Designing a minibinder against a bacterial metal-sulfur cluster assembly factor

The site on this bacterial metal-sulfur cluster assembly factor posed a mixed chemical problem. Its loops offered hydrophobic side chains among hydroxyls and exposed backbone groups, while a neighbouring helix carried a row of arginines. A binder had to cover greasy surface without leaving polar groups stripped of water and unpaired.

Target sequence: MSREMQLTPKVLRESVEAALARVVDPCSIATGVPISLPEMGLVERIEIDEGAVAVTLRLTSPICLQVGNIVSAVEERIGSIEGVTSARCEVNPAGEWLPTMMSTTAREELRRRRNERNLAVAPAAGIAR

Starting binder, 63 residues in three helices: SRIYEYFRRQFEKIREDAEETGEDPEELFEDYMEIFFGSLLSSGLTEEEAEEIYDSIWRAFRE

This is the structural model for those sequences.
């Protein structure tokens, strides 16, 4: 029996949102604070039409060589969800990102770890200085 | 240059957001620049190369 017969539209949307929350922005990993795509404010739109899922992202930087990896991770995770017949992810080239788009929790964690690095006098990223 | 104009526009928008939300704009500028630094590293720049770019932009807009 196809597992597609067991999912409602509401359950599918919740599964898509959960999958996105497990994808970490590679740029945030380099800061030492791994932040998911939704908490970074990078998920611009989610469209679901029956089993067809389309996700639109924005990026934090005009210079991003990680876009292919991010798109692939999103498509792979969403494509693995029961009931999904197609998964597409694209980046809005006109999208602009601002730090206020991060969740409050993510900003607080970023700032907390930045302060810890400064107190520890770590030679890690140069930002600490 | 176009890269400096891009950052000037971004800093203006960050300042406007801080005013609307009541947040400290200095903290938001630091958040923005830290994520930007991370994007440079994840794009393959060495730490030294990323620091040069970071400092150049930060200096231009912290005066």
């Amino acid at each position: 029996m196809s597992r597609e017969m067991q999912l409602t539209p509401k359950v599918l949307r919740e599964s898509v949102e959960a999958a996105l929350a497990r994808v970490v922005d590679p740029c945030s990993i380099a800061t030492g604070v791994p932040i998911s795509l939704p908490e970074m404010g990078l998920v611009e739109r989610i469209e679901i039409d029956e089993g067809a899922v389309a996700v639109t992202l924005r990026l934090t930087s005009p210079i991003c060589l990680q876009v292919g990896n991010i798109v692939s991770a999103v498509e792979e995770r969403i494509g693995s969800i029961e009931g999904v017949t197609s998964a597409r992810c694209e980046v809005n080239p006109a999208g602009e990102w601002l730090p206020t788009m991060m969740s409050t929790t993510a900003r607080e964690e970023l700032r907390r770890r930045r302060n810890e690095r400064n107190l520890a006098v770590a030679p890690a990223a140069g930002i600490a200085r | 240059s176009r890269i400096y104009e891009y950052f000037r526009r971004q800093f203006e928008k960050i300042r406007e957001d801080a005013e609307e939300t009541g947040e400290d704009p200095e903290e938001l500028f630091e958040d923005y620049m830290e994520i930007f630094f991370g994007s440079l590293l994840s794009s393959g720049l060495t730490e030294e190369e990323a620091e040069e770019i970071y400092d150049s932009i930060w200096r231009a807009f912290r005066e």

All structures and binding effects described here came from computation, not measurement. Each mutant was built on the baseline, meaning the best design up to that point. Target residues are identified as such; all others belong to the binder.

1. The predicted binding outlook for I3M/E34D/S39D was neutral. On helix 2, the shorter D34 kept the salt bridges to target R114 and R117 but lost some packing. D39 retained the serine's hydrogen bond to target S61 and added one to target T60, while position 3 made no lasting contact in either form. The extra bond brought no net benefit, and the baseline stood.

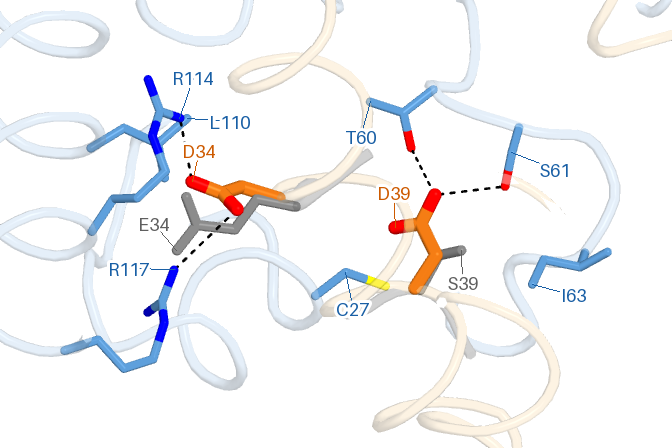
E34D and S39D, with old side chains in gray, new ones in orange and target residues, including T60, S61, R114 and R117, in blue. Here and below, any dashes link polar atoms that lie close in one sampled model; the text follows the consensus of the predictions, so the two can differ.

2. When K13M/L41G/E47L was introduced, predicted binding weakened. M13 on helix 1 lay against target E96 but could not replace lysine's salt bridge to it. G41 lost contact with target A30, and neighbouring S42 and S43 lost their hydrogen bonds to the target. Position 47 remained off the interface. The missing charge, or glycine loosening the end of helix 2, could have been responsible.

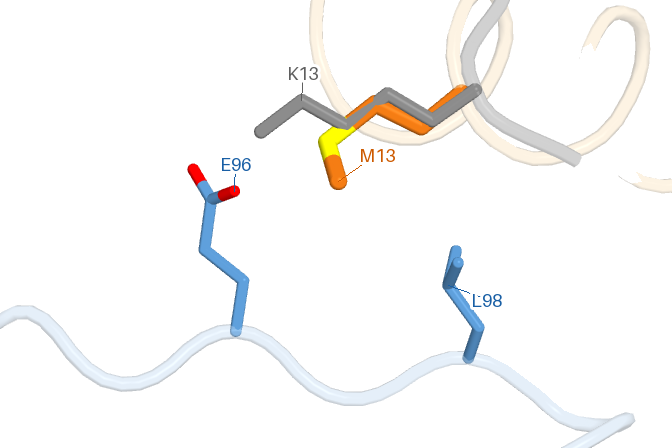
K13M beside target E96 and L98.

3. For I14K/F37W/E51K, binding was expected to be far weaker than the baseline's. I14 on helix 1 had rested on target P99, whereas lysine only grazed target L98. L28 also slipped off that proline, and Q10 lost its hydrogen bond to the backbone of target W97. Positions 37 and 51 made no stable contact, so disturbed hydrophobic packing around position 14 was a plausible cause, though not isolated.

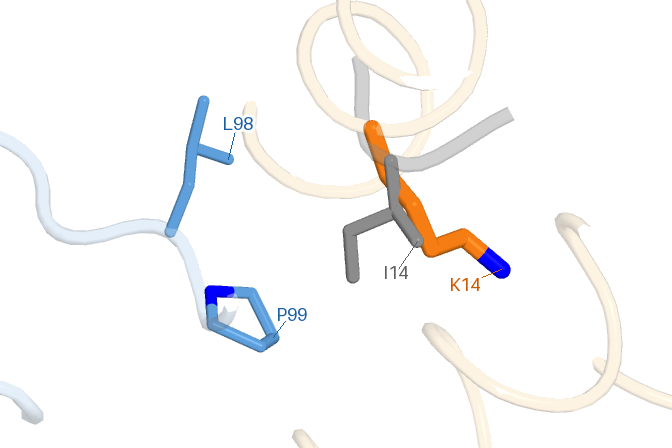
I14K with target L98 and P99.

4. The modelled interaction between the target and the Y6M/I14V mutant suffered. M6 still met target P62, as tyrosine had, but valine, one carbon smaller than isoleucine, scarcely reached target L98 and P99. L28 again lost the proline. This suggested that position 14 needed reach as well as hydrophobicity, although removing the aromatic ring at 6 may also have mattered.

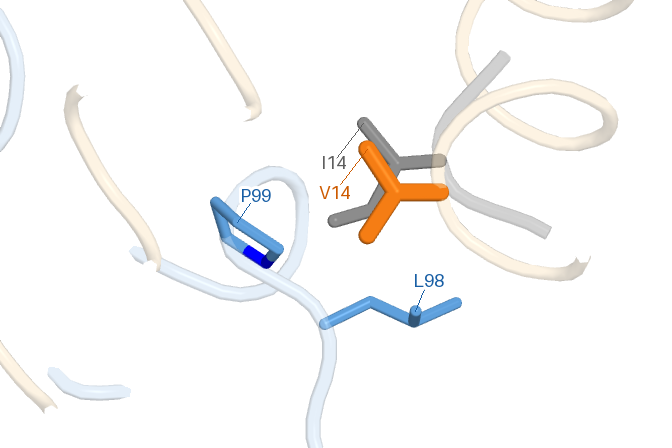
I14V with target L98 and P99.

5. The computed outlook for D31I/S39Y/E51Q was negative. In the middle of helix 2, I31 exchanged salt bridges to target R111 and R114 for packing against target P99 and R107. Y39 spread across target S61, I63 and C64, while Q51 stayed clear of the interface. Either lost charge pairing or the cost of fitting a ring into a serine's place could have explained the decline.

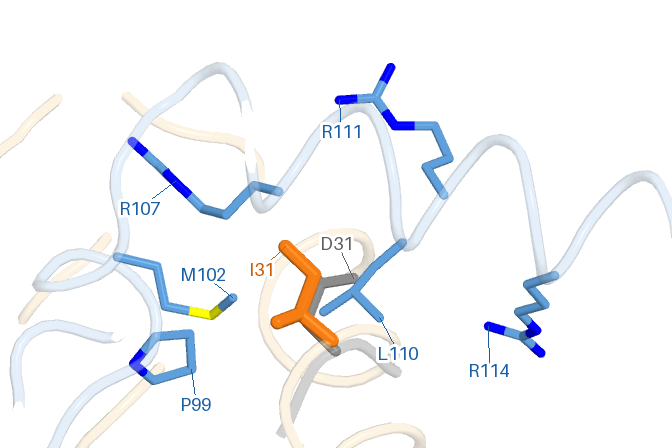
D31I among target P99, R107, R111 and R114.

6. With D31I/L41I in the baseline, predicted binding was essentially unchanged, and neither swap was kept. I31 made the same exchange as before, and I41 preserved the contact with target A30. The salt bridges of D31 therefore seemed replaceable, which shifted suspicion in the previous mutant toward S39Y without proving the case.

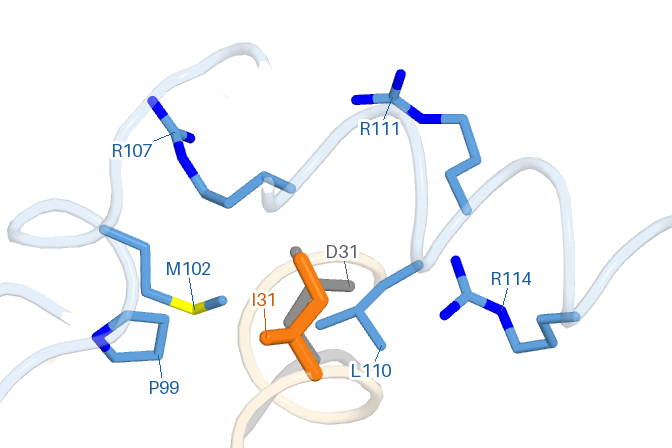
D31I with target P99, R107, L110, R111 and R114.

7. Binding of D17Y/F37W was expected to be on par with the baseline's. Y17 on helix 1 stayed against target T100 but gave up aspartate's hydrogen bond to it, and W37 found no lasting partner. That bond appeared dispensable here, perhaps offset by a new one from Y32 to the backbone of target W97.

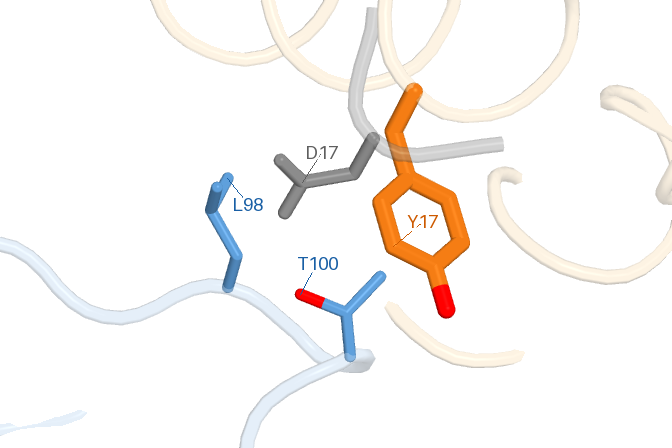
D17Y beside target L98 and T100.

8. The predicted interaction benefited from K13R/F36L, and this mutant became the baseline. R13 kept the salt bridge to target E96 and also packed against it, although R9 lost its own bridge there. On helix 2, F36 had only brushed target S61, whereas L36 settled against target I63. Arginine's broad charged group and leucine's aliphatic fit were both plausible contributors, but neither was tested alone.

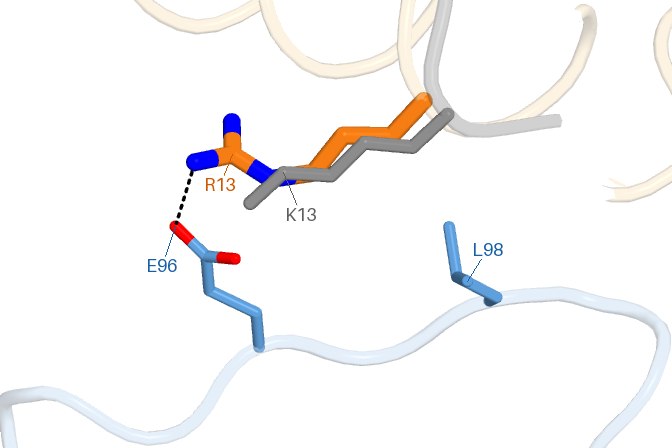
K13R beside target E96 and L98.

9. For L28Y/S42M/S43V, the predicted outlook was strongly negative. Along helix 2, Y28 added contact with target R107, while E23 lost its salt bridge to that arginine. M42 extended to target P26 and A30. V43 still touched target L65 but lacked the hydroxyl that had bonded to the backbone of target I63 and L65. Added bulk apparently could not repay the lost polar pairing.

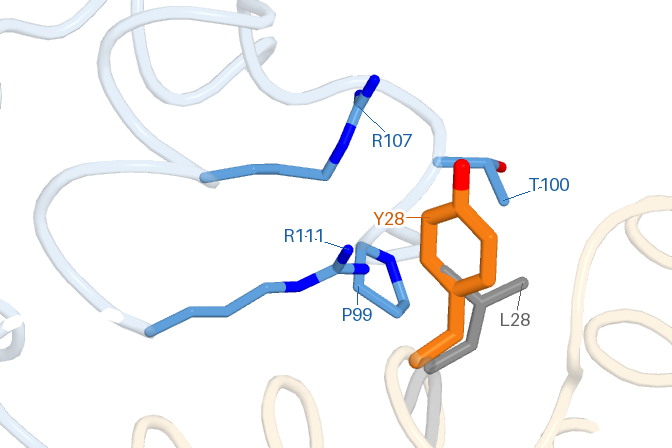
L28Y among target P99, T100, R107 and R111.

10. Introducing E27Q/L40F/S43R weakened computed binding. Near the start of helix 2, neutral Q27 touched target R111 but lost glutamate's salt bridges to target R111 and R114. F40 met target I63 much as leucine had. R43 kept the hydrogen bond to that residue's backbone but lost the one to target L65. The lost charge at 27 was a reasonable suspect, with the bulkier swaps possibly contributing.

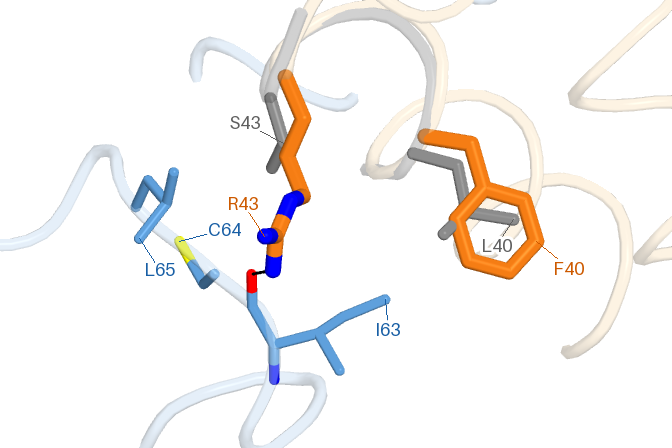
S43R and L40F along target I63, C64 and L65.

11. E30L/Y32F/E34D was expected to bind more strongly than the baseline, and all three swaps were carried forward. L30 gave up a salt bridge to target R114 but still lay against it and formed a backbone hydrogen bond. F32 stayed on target W97, and D34 kept the bridges to target R114 and R117. Y6 also gained a bond to the backbone of target T60. These contacts did not clearly explain the gain, and E34D had already appeared in a neutral mutant, so the credit stayed with the set.

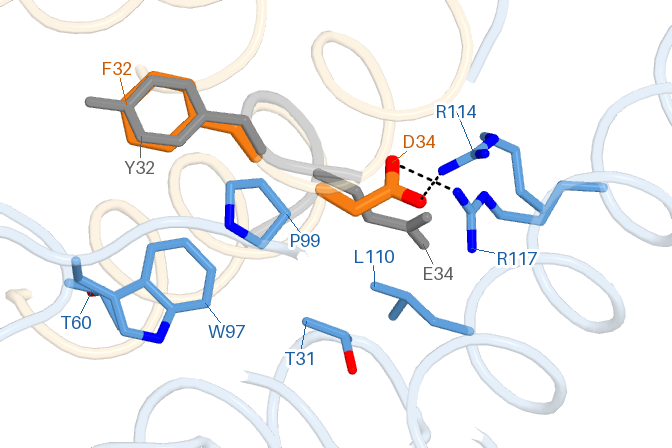
E34D and Y32F with target W97, P99, R114 and R117.

12. The modelled interaction suffered badly with I14L/D34K. L14 maintained hydrophobic contact with target P99 and added target L98. K34, however, lost the salt bridges to target R114 and R117 and placed a positive charge near the latter. Turning attraction into repulsion was the likeliest explanation, though a cost from I14L could not be excluded.

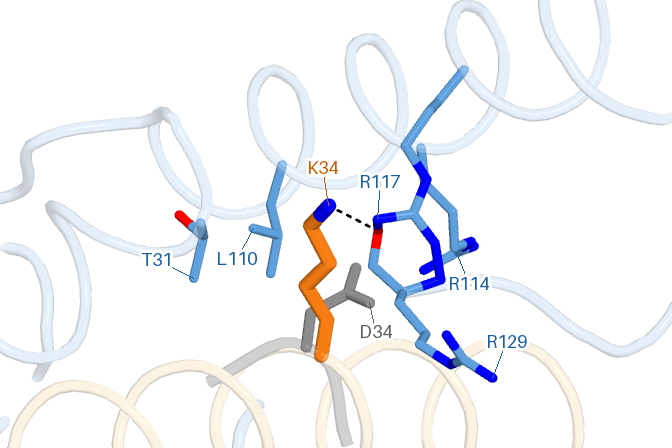
D34K among target T31, L110, R114 and R117.

13. The binding outlook computed for L28V/S39D was negative. V28 touched target P99 and T100, where leucine had touched only the threonine, and D39 hydrogen-bonded to target T60 and S61. Against these gains, E27 lost its bridge to target R111. The contacts gave no clear cause; valine's shorter, branched shape and lower helix propensity may have unsettled helix 2.

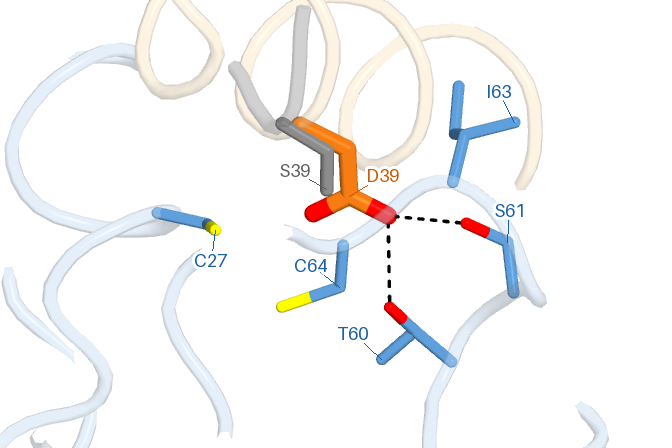
S39D with target C27, T60, S61 and I63.

14. When E27R/L28V/S39D was introduced, predicted binding fell sharply. V28 and D39 made the same contacts as in the preceding mutant, so the further loss pointed to E27R. An acid that had bridged target R111 and R114 became a positive group close to the first of them, presumably repelling it.

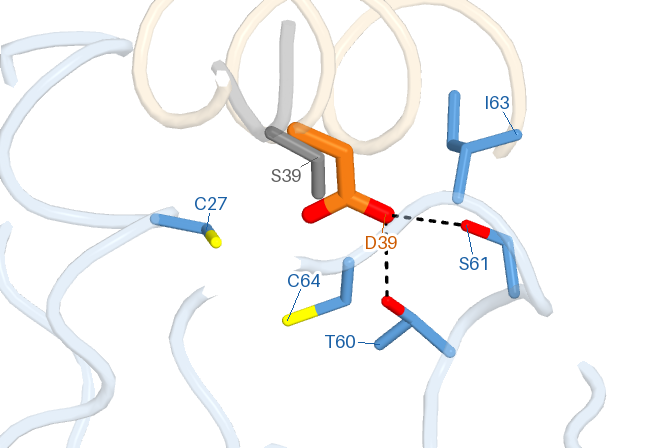
S39D near target C27, T60, S61 and C64.

15. For S39D/S42A/S56A, expected binding roughly matched that of the baseline, which was retained. D39 again bonded to target T60 and S61. A42 preserved both the packing against target C27 and the hydrogen bond to target Q66, which ran through the binder's backbone and needed no hydroxyl. Position 56 on helix 3 made no lasting contact. S39D thus looked tolerable, implicating L28V in mutant 13.

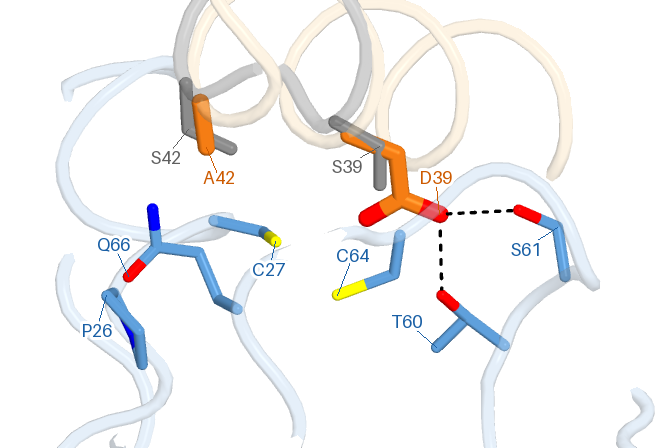
S42A and S39D with target C27, T60, S61 and Q66.

16. The predicted interaction between the target and the E27R/S39D mutant suffered. R27 again lost its salt bridges and faced the like charge of target R111, while D39 made its usual hydrogen bonds. The decline was smaller than in mutant 14, which differed only by L28V, indicating that valine carried a cost of its own.

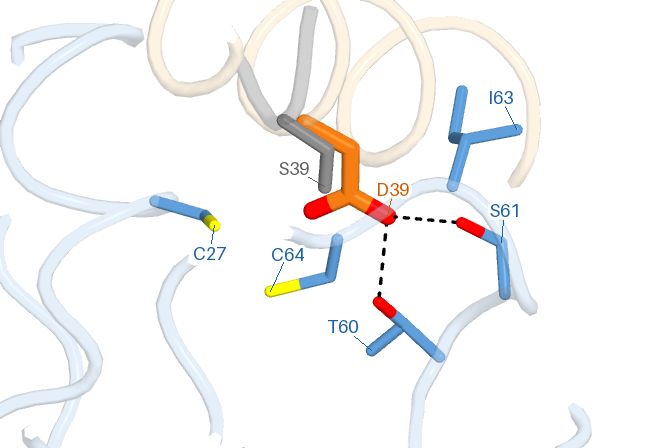
S39D beside target C27, T60 and S61.

17. The modelled outlook for E27R/L28V was strongly negative. R27 sat near target R111 without glutamate's bridges, and V28 touched target P99 and T100 as before. The large loss resembled that of mutant 14, so it did not require S39D. Charge reversal at 27 and valine at 28 appeared to compound each other.

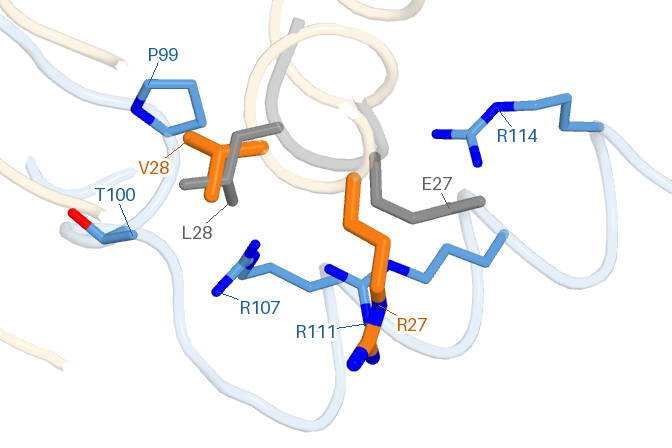
L28V and E27R with target P99, T100, R111 and R114.

The best design overall was mutant 11, which carried K13R/E30L/Y32F/E34D/F36L relative to the start. It was predicted to bind far better than the starting design, and its interface was modelled with confidence.

Final sequence: SRIYEYFRRQFERIREDAEETGEDPEELFLDFMDILFGSLLSSGLTEEEAEEIYDSIWRAFRE

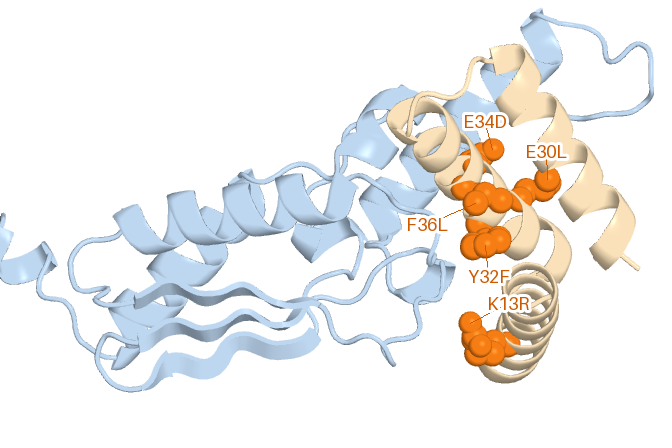
The whole final complex, with the target pale blue, the binder pale orange and the side chains that differ from the start as orange spheres.

For this target, the predictions favored acids on helix 2 facing the arginine row: E27 for target R111 and R114, and an acid at 34 for target R114 and R117. Every mutant with a positive charge at either position fared worse. Not every acid was needed, since leucine at 30 belonged to an improved set and isoleucine at 31 was tolerated. On helix 1 the charges were reversed, with a basic residue at 13, arginine in the best design, pairing with target E96.

Between these charges, the predictions favored hydrophobic side chains of suitable size and shape: I14 against target P99, L28 against target T100, F32 against target W97, and L36 and L40 against target I63. I35 lay among target M40, W97, M102 and L110 but was never varied. Valine at 28 was disfavored, as were mutants containing tyrosine there or lysine or valine at 14.

At the far end of helix 2, the predictions favored modest side chains that preserved hydrogen bonding: serine or aspartate at 39, serine or alanine at 42, and serine at 43, with leucine or isoleucine rather than glycine at 41. Bulky replacements here appeared only in mutants predicted to bind worse, although always alongside other swaps. Matching charge and shape was a better guide to predicted binding than simply adding contacts.